# Side-chain changes in a minibinder against a transposase

The target is the transposase IS204/IS1001/IS1096/IS1165 DDE domain-containing protein from Bacteroidota.

Target sequence: MDNNNTSTQTIANLYGLDGKKLQRQYRDYLSEFKDWEYLEQSTKWLVYPQNIGKRLSIDEIALSQGELYTVVTNKKAKGRAGSIVAIISGTKSEEVIKYLKKIPEGKRRLVEEITLVMAGGMKLIAKKSFPRAVQVIDRFHVQQLASDTVQDIRVKYRWQALELENEAIKTAKNNNYQYLAEVFSNGDTRKQLLARSRYLLFKSPDKWTSSQKERAGILFKQYPMIKDQS

Starting binder sequence: MSEEIRKVKELAKKRGLPDIERKMALAERAEKTGDEEIKKMLENLIRFLEGGDNEEAVDDADDLVFVVRRKLRSQ

This is the structural model for those sequences.
Amino acid sequence: MDNNNTSTQTIANLYGLDGKKLQRQYRDYLSEFKDWEYLEQSTKWLVYPQNIGKRLSIDEIALSQGELYTVVTNKKAKGRAGSIVAIISGTKSEEVIKYLKKIPEGKRRLVEEITLVMAGGMKLIAKKSFPRAVQVIDRFHVQQLASDTVQDIRVKYRWQALELENEAIKTAKNNNYQYLAEVFSNGDTRKQLLARSRYLLFKSPDKWTSSQKERAGILFKQYPMIKDQS
Amino acid sequence: MSEEIRKVKELAKKRGLPDIERKMALAERAEKTGDEEIKKMLENLIRFLEGGDNEEAVDDADDLVFVVRRKLRSQ
């Protein structure tokens, strides 16, 4: 059964790799890692020191169950066999550094460049684990953080809409009349507008369907702050 | 937060929504944070599942996954 294909395609986009190849490689490595889950030592880390090279990347991934992993890859391999240098359970800096230091220092010092798919702890991980590497910030990850900010705002507005609806339902019951939800021109209630806008906010407008264009127009009119941040 | 996660898993199983049940593994990784936003989202999810509103439960679970991933990424 396939795990979350969206996560694998996102990783492929970050590295400019064939998504199916990368998905197969991660699945193969993570499947081997999962087979080792019955062995306590193997549930936390896998390292492949032989795959180290001059240019690495650090990224985090989520599997279909929401498990977070720190993945170190060799950029020269471009997703081919041997591209994985390490897979470590979790994203805590001190634990990731602990496991990366199982790679001999001599090999770690060969790394000249390390690309960070930016998170607060990755700078420390790179500094402590690969002391000679120049740190490079991936511009693609910065755009993902901006998109995440827009999604945080959408989620907050959705929660507010749910709270207001709950209060309106309670008021209607207390006054013995039926609650009637506001319905926009496209048929959405306010909570539906906010939920159904989740995916269009990850896309550029030229990729929107006509239905998504209509929804986006209503969304931006109702929530100008979402438009300003997108 | 442990009780809310356990209750969501039980309710999702009862209602035949295995994707929601699986998504609780991610919520479990945030359990020790005690995060109030995550707890409130779990409470909403329970209400939707108890009320039989499966579309809202799916929407709430998707947003929960997004919020949890963001918070865990920042450590």

All structures and outcomes here are computed predictions, untested by experiment.

## Round 1: glutamine in place of Leu26, valine in place of Gln75

In the starting binder, the initial reference, Leu26 rests against target Gly66 and Gln75 grazes target Gly121. The variant is predicted to keep roughly the reference's affinity and is not adopted. The binder shifts, Gln26 only brushes target Leu68, and Val75 has no stable partner, suggesting that neither original contact is essential.

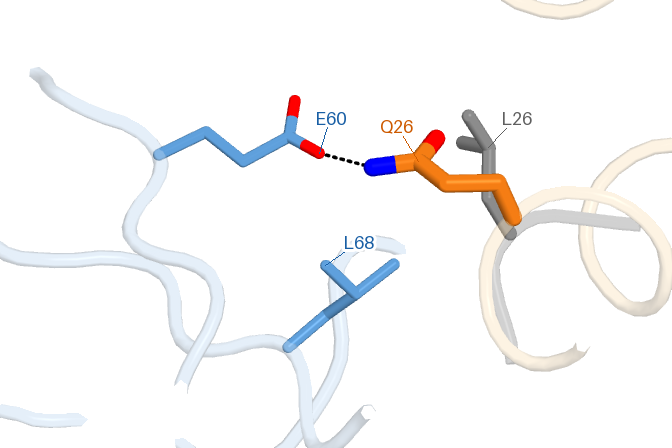
Glutamine (orange) in place of Leu26 (gray), with target Glu60 and Leu68 (blue). Here and below, any dashes link polar atoms that lie close in one sampled model; the text goes by what most predictions agree on, which may be fewer bonds.

## Round 2: glutamine in place of Phe66

Binder Phe66 lies against target Asp148, Gln151, Asp152 and Val155. Predicted affinity seems about the same as the reference's, so phenylalanine stays. In a shifted pose, Gln66 reaches the same residues and hydrogen-bonds to both aspartates, while binder Arg70 stops packing against target Asp148. Polar bonds may compensate for the missing ring.

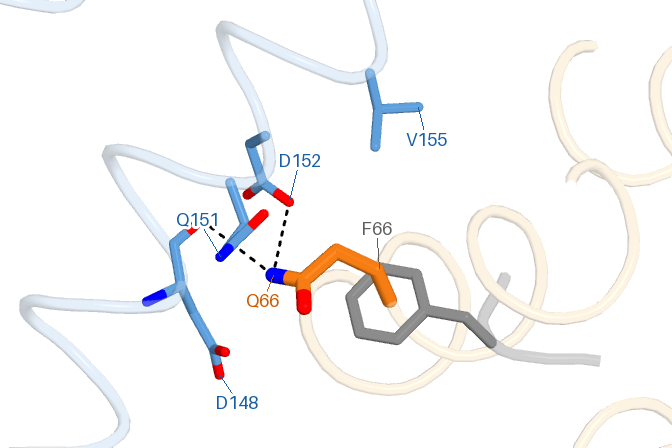
Glutamine in place of Phe66, with target Asp148, Gln151, Asp152 and Val155.

## Round 3: aspartate in place of Glu37, glycine in place of Asp63

Binder Glu37 touches target Trp159; binder Asp63 forms salt bridges with target Arg154, Arg158 and Arg198 and contacts Val155. The computed effect on binding is a reduction, and both changes are dropped. No reliable pose emerges. Glycine removes a charge suited to the arginines and may destabilize the fourth helix, although neither change is isolated.

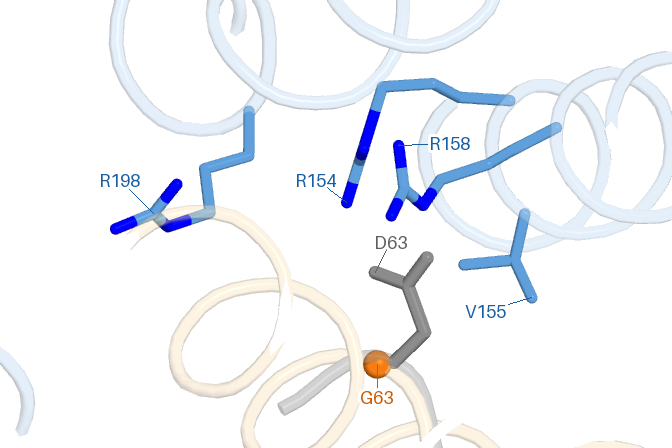
Glycine in place of Asp63, with target Arg154, Val155, Arg158 and Arg198.

## Round 4: tyrosine in place of Arg29

Arg29, on the binder's second helix, skims target Leu68, Ser89 and Gly90. What tyrosine produces is essentially unaltered predicted binding, and the reference stands. The binder moves and Tyr29 finds no lasting contact, so the original light touches probably contribute little.

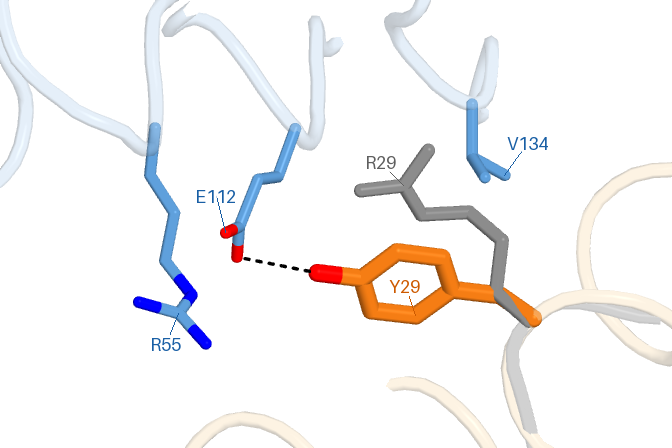
Tyrosine in place of Arg29, with target Arg55, Glu112 and Val134.

## Round 5: tryptophan in place of Asp60

Binder Asp60 forms a salt bridge with target Arg158. With tryptophan there, the modelled binder appears to match the reference, which is retained. In an altered pose, Trp60 lies against target Arg158, Trp159 and Leu162, plausibly trading the charge pair for nonpolar contact of similar value.

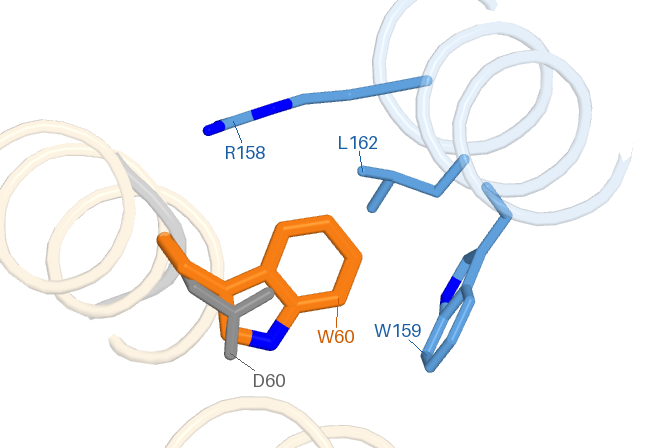
Tryptophan in place of Asp60, with target Arg158, Trp159 and Leu162.

## Round 6: glycine in place of Gln75

The binder's terminal Gln75 only just reaches target Gly121. The variant is expected to retain about the reference's affinity and is set aside. Gly75 makes no steady contact, and a new hydrogen bond from binder Arg47 to target Asn166 brings no evident benefit. The terminal side chain seems dispensable.

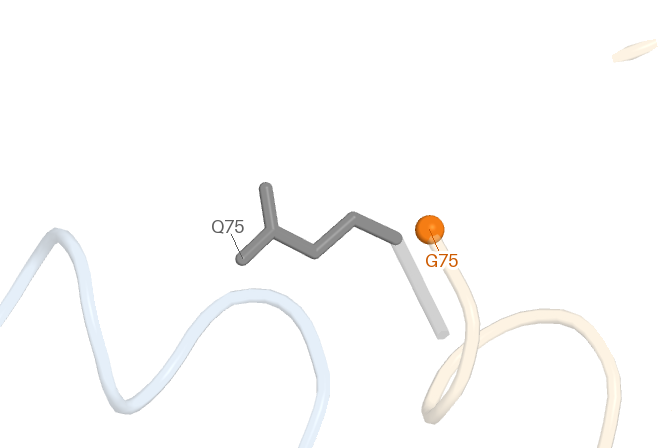
Glycine in place of Gln75, with no target residue close enough to draw.

## Round 7: proline in place of Arg22

Binder Arg22 leans on Gln65 in a target loop. The variant's computed affinity is seemingly level with the reference's, and arginine stays. Pro22 has no stable partner, the pose moves, and binder Glu56 loses its salt bridge to target Arg158. Tolerance of a helix-disrupting residue suggests that this part of the second helix is peripheral.

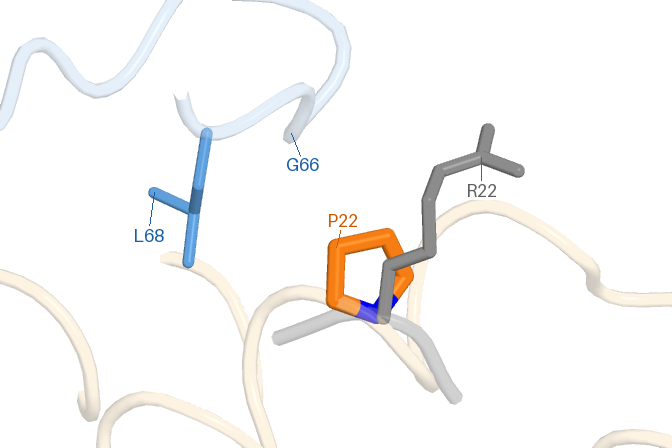
Proline in place of Arg22, with target Gly66 and Leu68.

## Round 8: glutamine in place of Asn44

Asn44, on the binder's third helix, grazes target Trp159. The predicted effect on binding is an improvement, and the variant becomes the reference. Gln44 settles against target Trp159 and hydrogen-bonds to Asn166, probably because its extra methylene brings both within reach. Elsewhere, binder Asp62 gains a hydrogen bond to target Tyr199, while binder Glu56 loses its bridge to target Arg158.

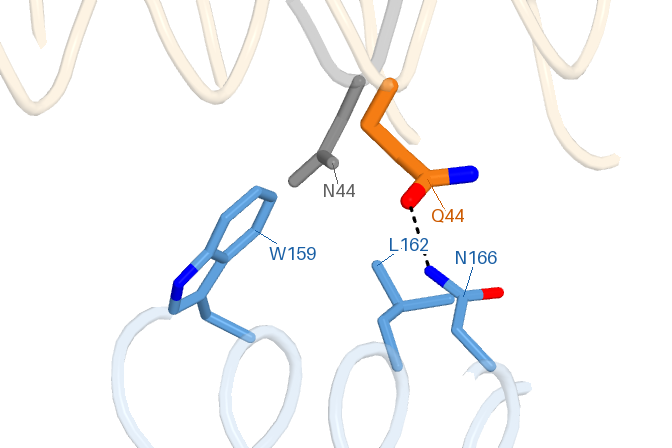
Glutamine in place of Asn44, with target Trp159, Leu162 and Asn166.

## Round 9: tryptophan in place of Asp63, histidine in place of Arg73

Binder Asp63 pairs with target Arg154, Arg158 and Arg198, and binder Arg73 with target Glu60 and Asp148. What these changes produce is much weaker predicted binding, and both are discarded. The binder cannot be placed with confidence. A bulky, uncharged ring among the arginines is the likelier cause, though histidine may contribute.

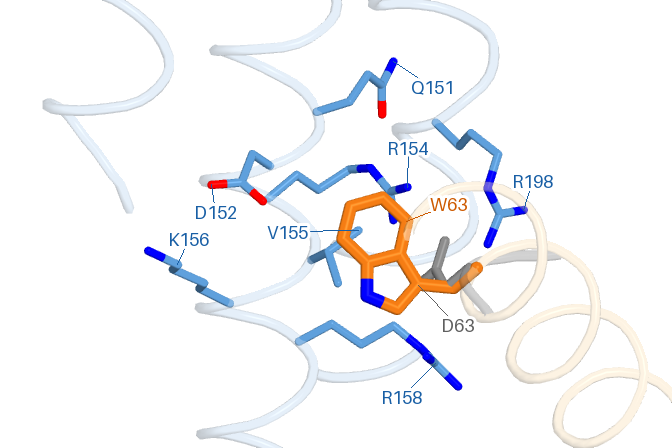
Tryptophan in place of Asp63, overlaid on the earlier pose, with target residues including Arg154, Arg158 and Arg198.

## Round 10: phenylalanine in place of Glu37

In the current reference, binder Glu37 has no persistent target contact. With phenylalanine there, the binder is predicted to outbind the reference and replaces it. The pose adjusts and Phe37 meets target Val155 and Trp159, a nonpolar patch that presumably suits an aromatic ring better than a carboxylate.

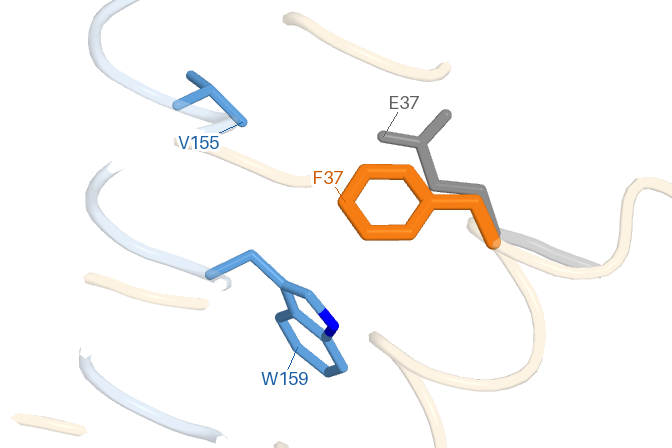
Phenylalanine in place of Glu37, with target Val155 and Trp159.

## Round 11: serine in place of Phe66

Binder Phe66 still covers target Asp148, Gln151, Asp152 and Val155. The variant is expected to lose affinity and is not kept. Ser66 merely brushes target Arg198, although binder Arg70 gains contact with target Asp152. Since glutamine is tolerated here, serine is probably too short rather than too polar.

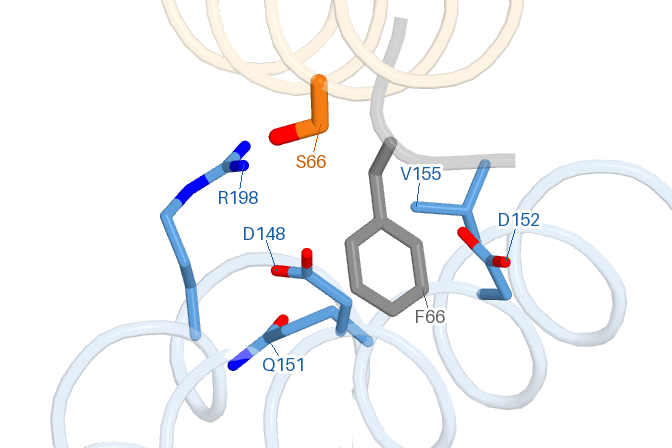
Serine in place of Phe66, with target Asp148, Gln151, Asp152, Val155 and Arg198.

## Round 12: valine in place of Gln44

Binder Gln44 touches target Trp159 and hydrogen-bonds to Asn166. The variant's predicted affinity seems far lower than the reference's, so glutamine stays. Val44 still meets the tryptophan but cannot make the hydrogen bond, a likely reason for the drop. The pose also shifts, removing the packing of binder Leu26 against target Leu68 and of binder Asp63 against target Arg158.

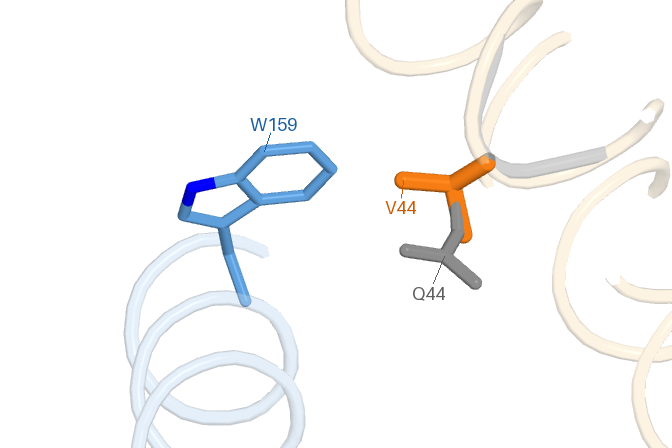
Valine in place of Gln44, with target Trp159.

## Round 13: isoleucine in place of Arg73

Binder Arg73 now contacts target Met118 and forms a salt bridge with Asp148. The modelled effect on binding is about neutral, and the reference holds. Ile73 has no steady partner, and the repositioned binder loses Leu26's contact with target Leu68. This salt bridge appears expendable, which points further toward the Asp63 change in round 9.

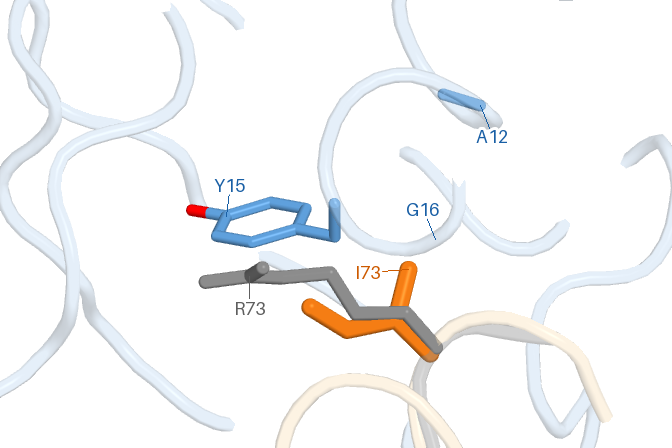
Isoleucine in place of Arg73, with target Ala12, Tyr15 and Gly16.

## Round 14: methionine in place of Gln44, isoleucine in place of Glu55

Binder Gln44 engages target Trp159 and Asn166, while binder Glu55 pairs with target Arg196. What the pair produces is far weaker computed binding, and neither change is kept. No dependable pose is found. The nonpolar replacements can supply neither the amide's hydrogen bond nor the salt bridge, and either loss could be responsible.

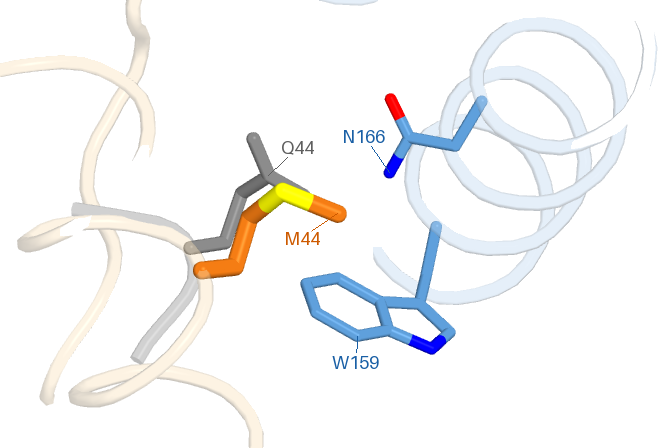
Methionine in place of Gln44, overlaid on the earlier pose, with target Trp159 and Asn166.

## Round 15: glutamate in place of Asp19, tyrosine in place of Arg70

Binder Asp19 skims target Gln65, and binder Arg70 forms a salt bridge with target Asp148. With both changes, the binder is predicted to underperform the reference, which remains. Glu19 has no stable contact, while Tyr70 lies against target Asp148, Thr149 and Asp152. The shifted binder gains contacts, including a bridge from its Asp59 to target Arg198, but its Phe66 leaves both target aspartates. That displacement and the lost positive charge may outweigh the gains, though the two changes cannot be separated.

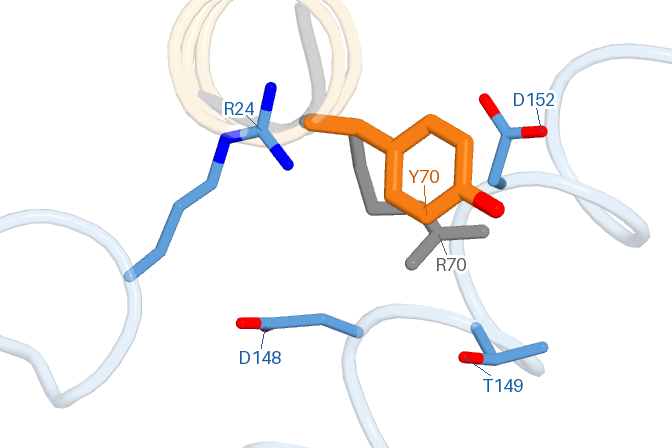
Tyrosine in place of Arg70, with target Arg24, Asp148, Thr149 and Asp152.

## Round 16: leucine in place of Asp60, histidine in place of Phe66

Binder Asp60 pairs with target Arg158, and binder Phe66 covers target Asp148, Gln151, Asp152 and Val155. The variant is predicted to gain affinity and becomes the reference. Leu60 rests on target Trp159, while His66 keeps most of the ring's packing and hydrogen-bonds to the side chain and backbone of target Asp152. Binder Gln44 also reaches target Leu162. These gains apparently outweigh losses that include the polar bonds from binder Asp59 and Asp63 to target Arg198, but neither change can be credited alone.

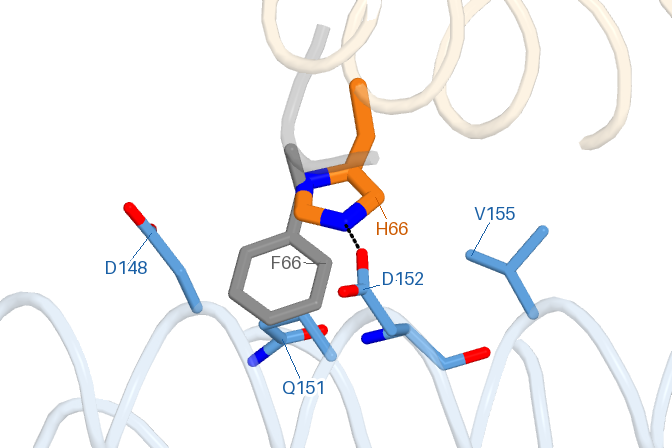
Histidine in place of Phe66, with target Asp148, Gln151, Asp152 and Val155.

## The design with Phe37, Gln44, Leu60 and His66

The round 16 variant is the best overall, with far better predicted binding than the starting design.

Final binder sequence: MSEEIRKVKELAKKRGLPDIERKMALAERAEKTGDEFIKKMLEQLIRFLEGGDNEEAVDLADDLVHVVRRKLRSQ

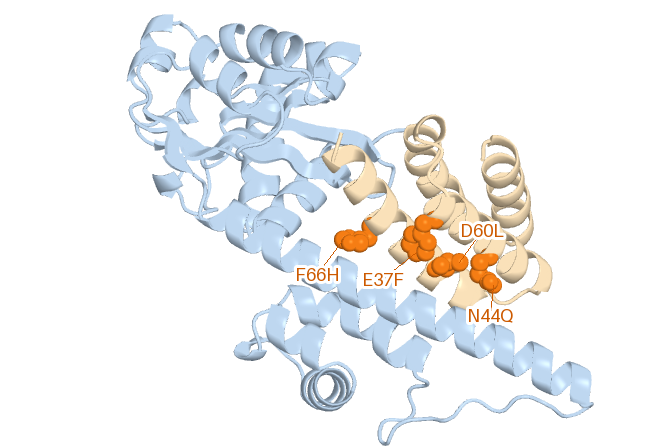
The final complex, with the target pale blue, the binder pale orange and the changed side chains as orange spheres.

The predictions favor an interface carried by the binder's third and fourth helices. Target Trp159 is best surrounded by largely nonpolar side chains, here binder Phe37, Met41 and Leu60, with binder Phe48 on nearby target Leu162. At binder position 44 they favor glutamine, which both packs and hydrogen-bonds to target Asn166. Position 66 suits a side chain large enough to span target Asp148 to Val155, possibly helped by hydrogen bonding to Asp152.

Complementary charges complete the favored surface: binder Asp63 faces target Arg154 and Arg158, binder Glu55 faces target Arg196, and binder Arg70 faces target Asp148 and Asp152, although each is probed only in paired changes. The predictions argue against short side chains at binder positions 44 and 66 and, less certainly, against removing those charges. The changes tried at binder positions 22, 26, 29 and 75, and isoleucine at 73, make little predicted difference.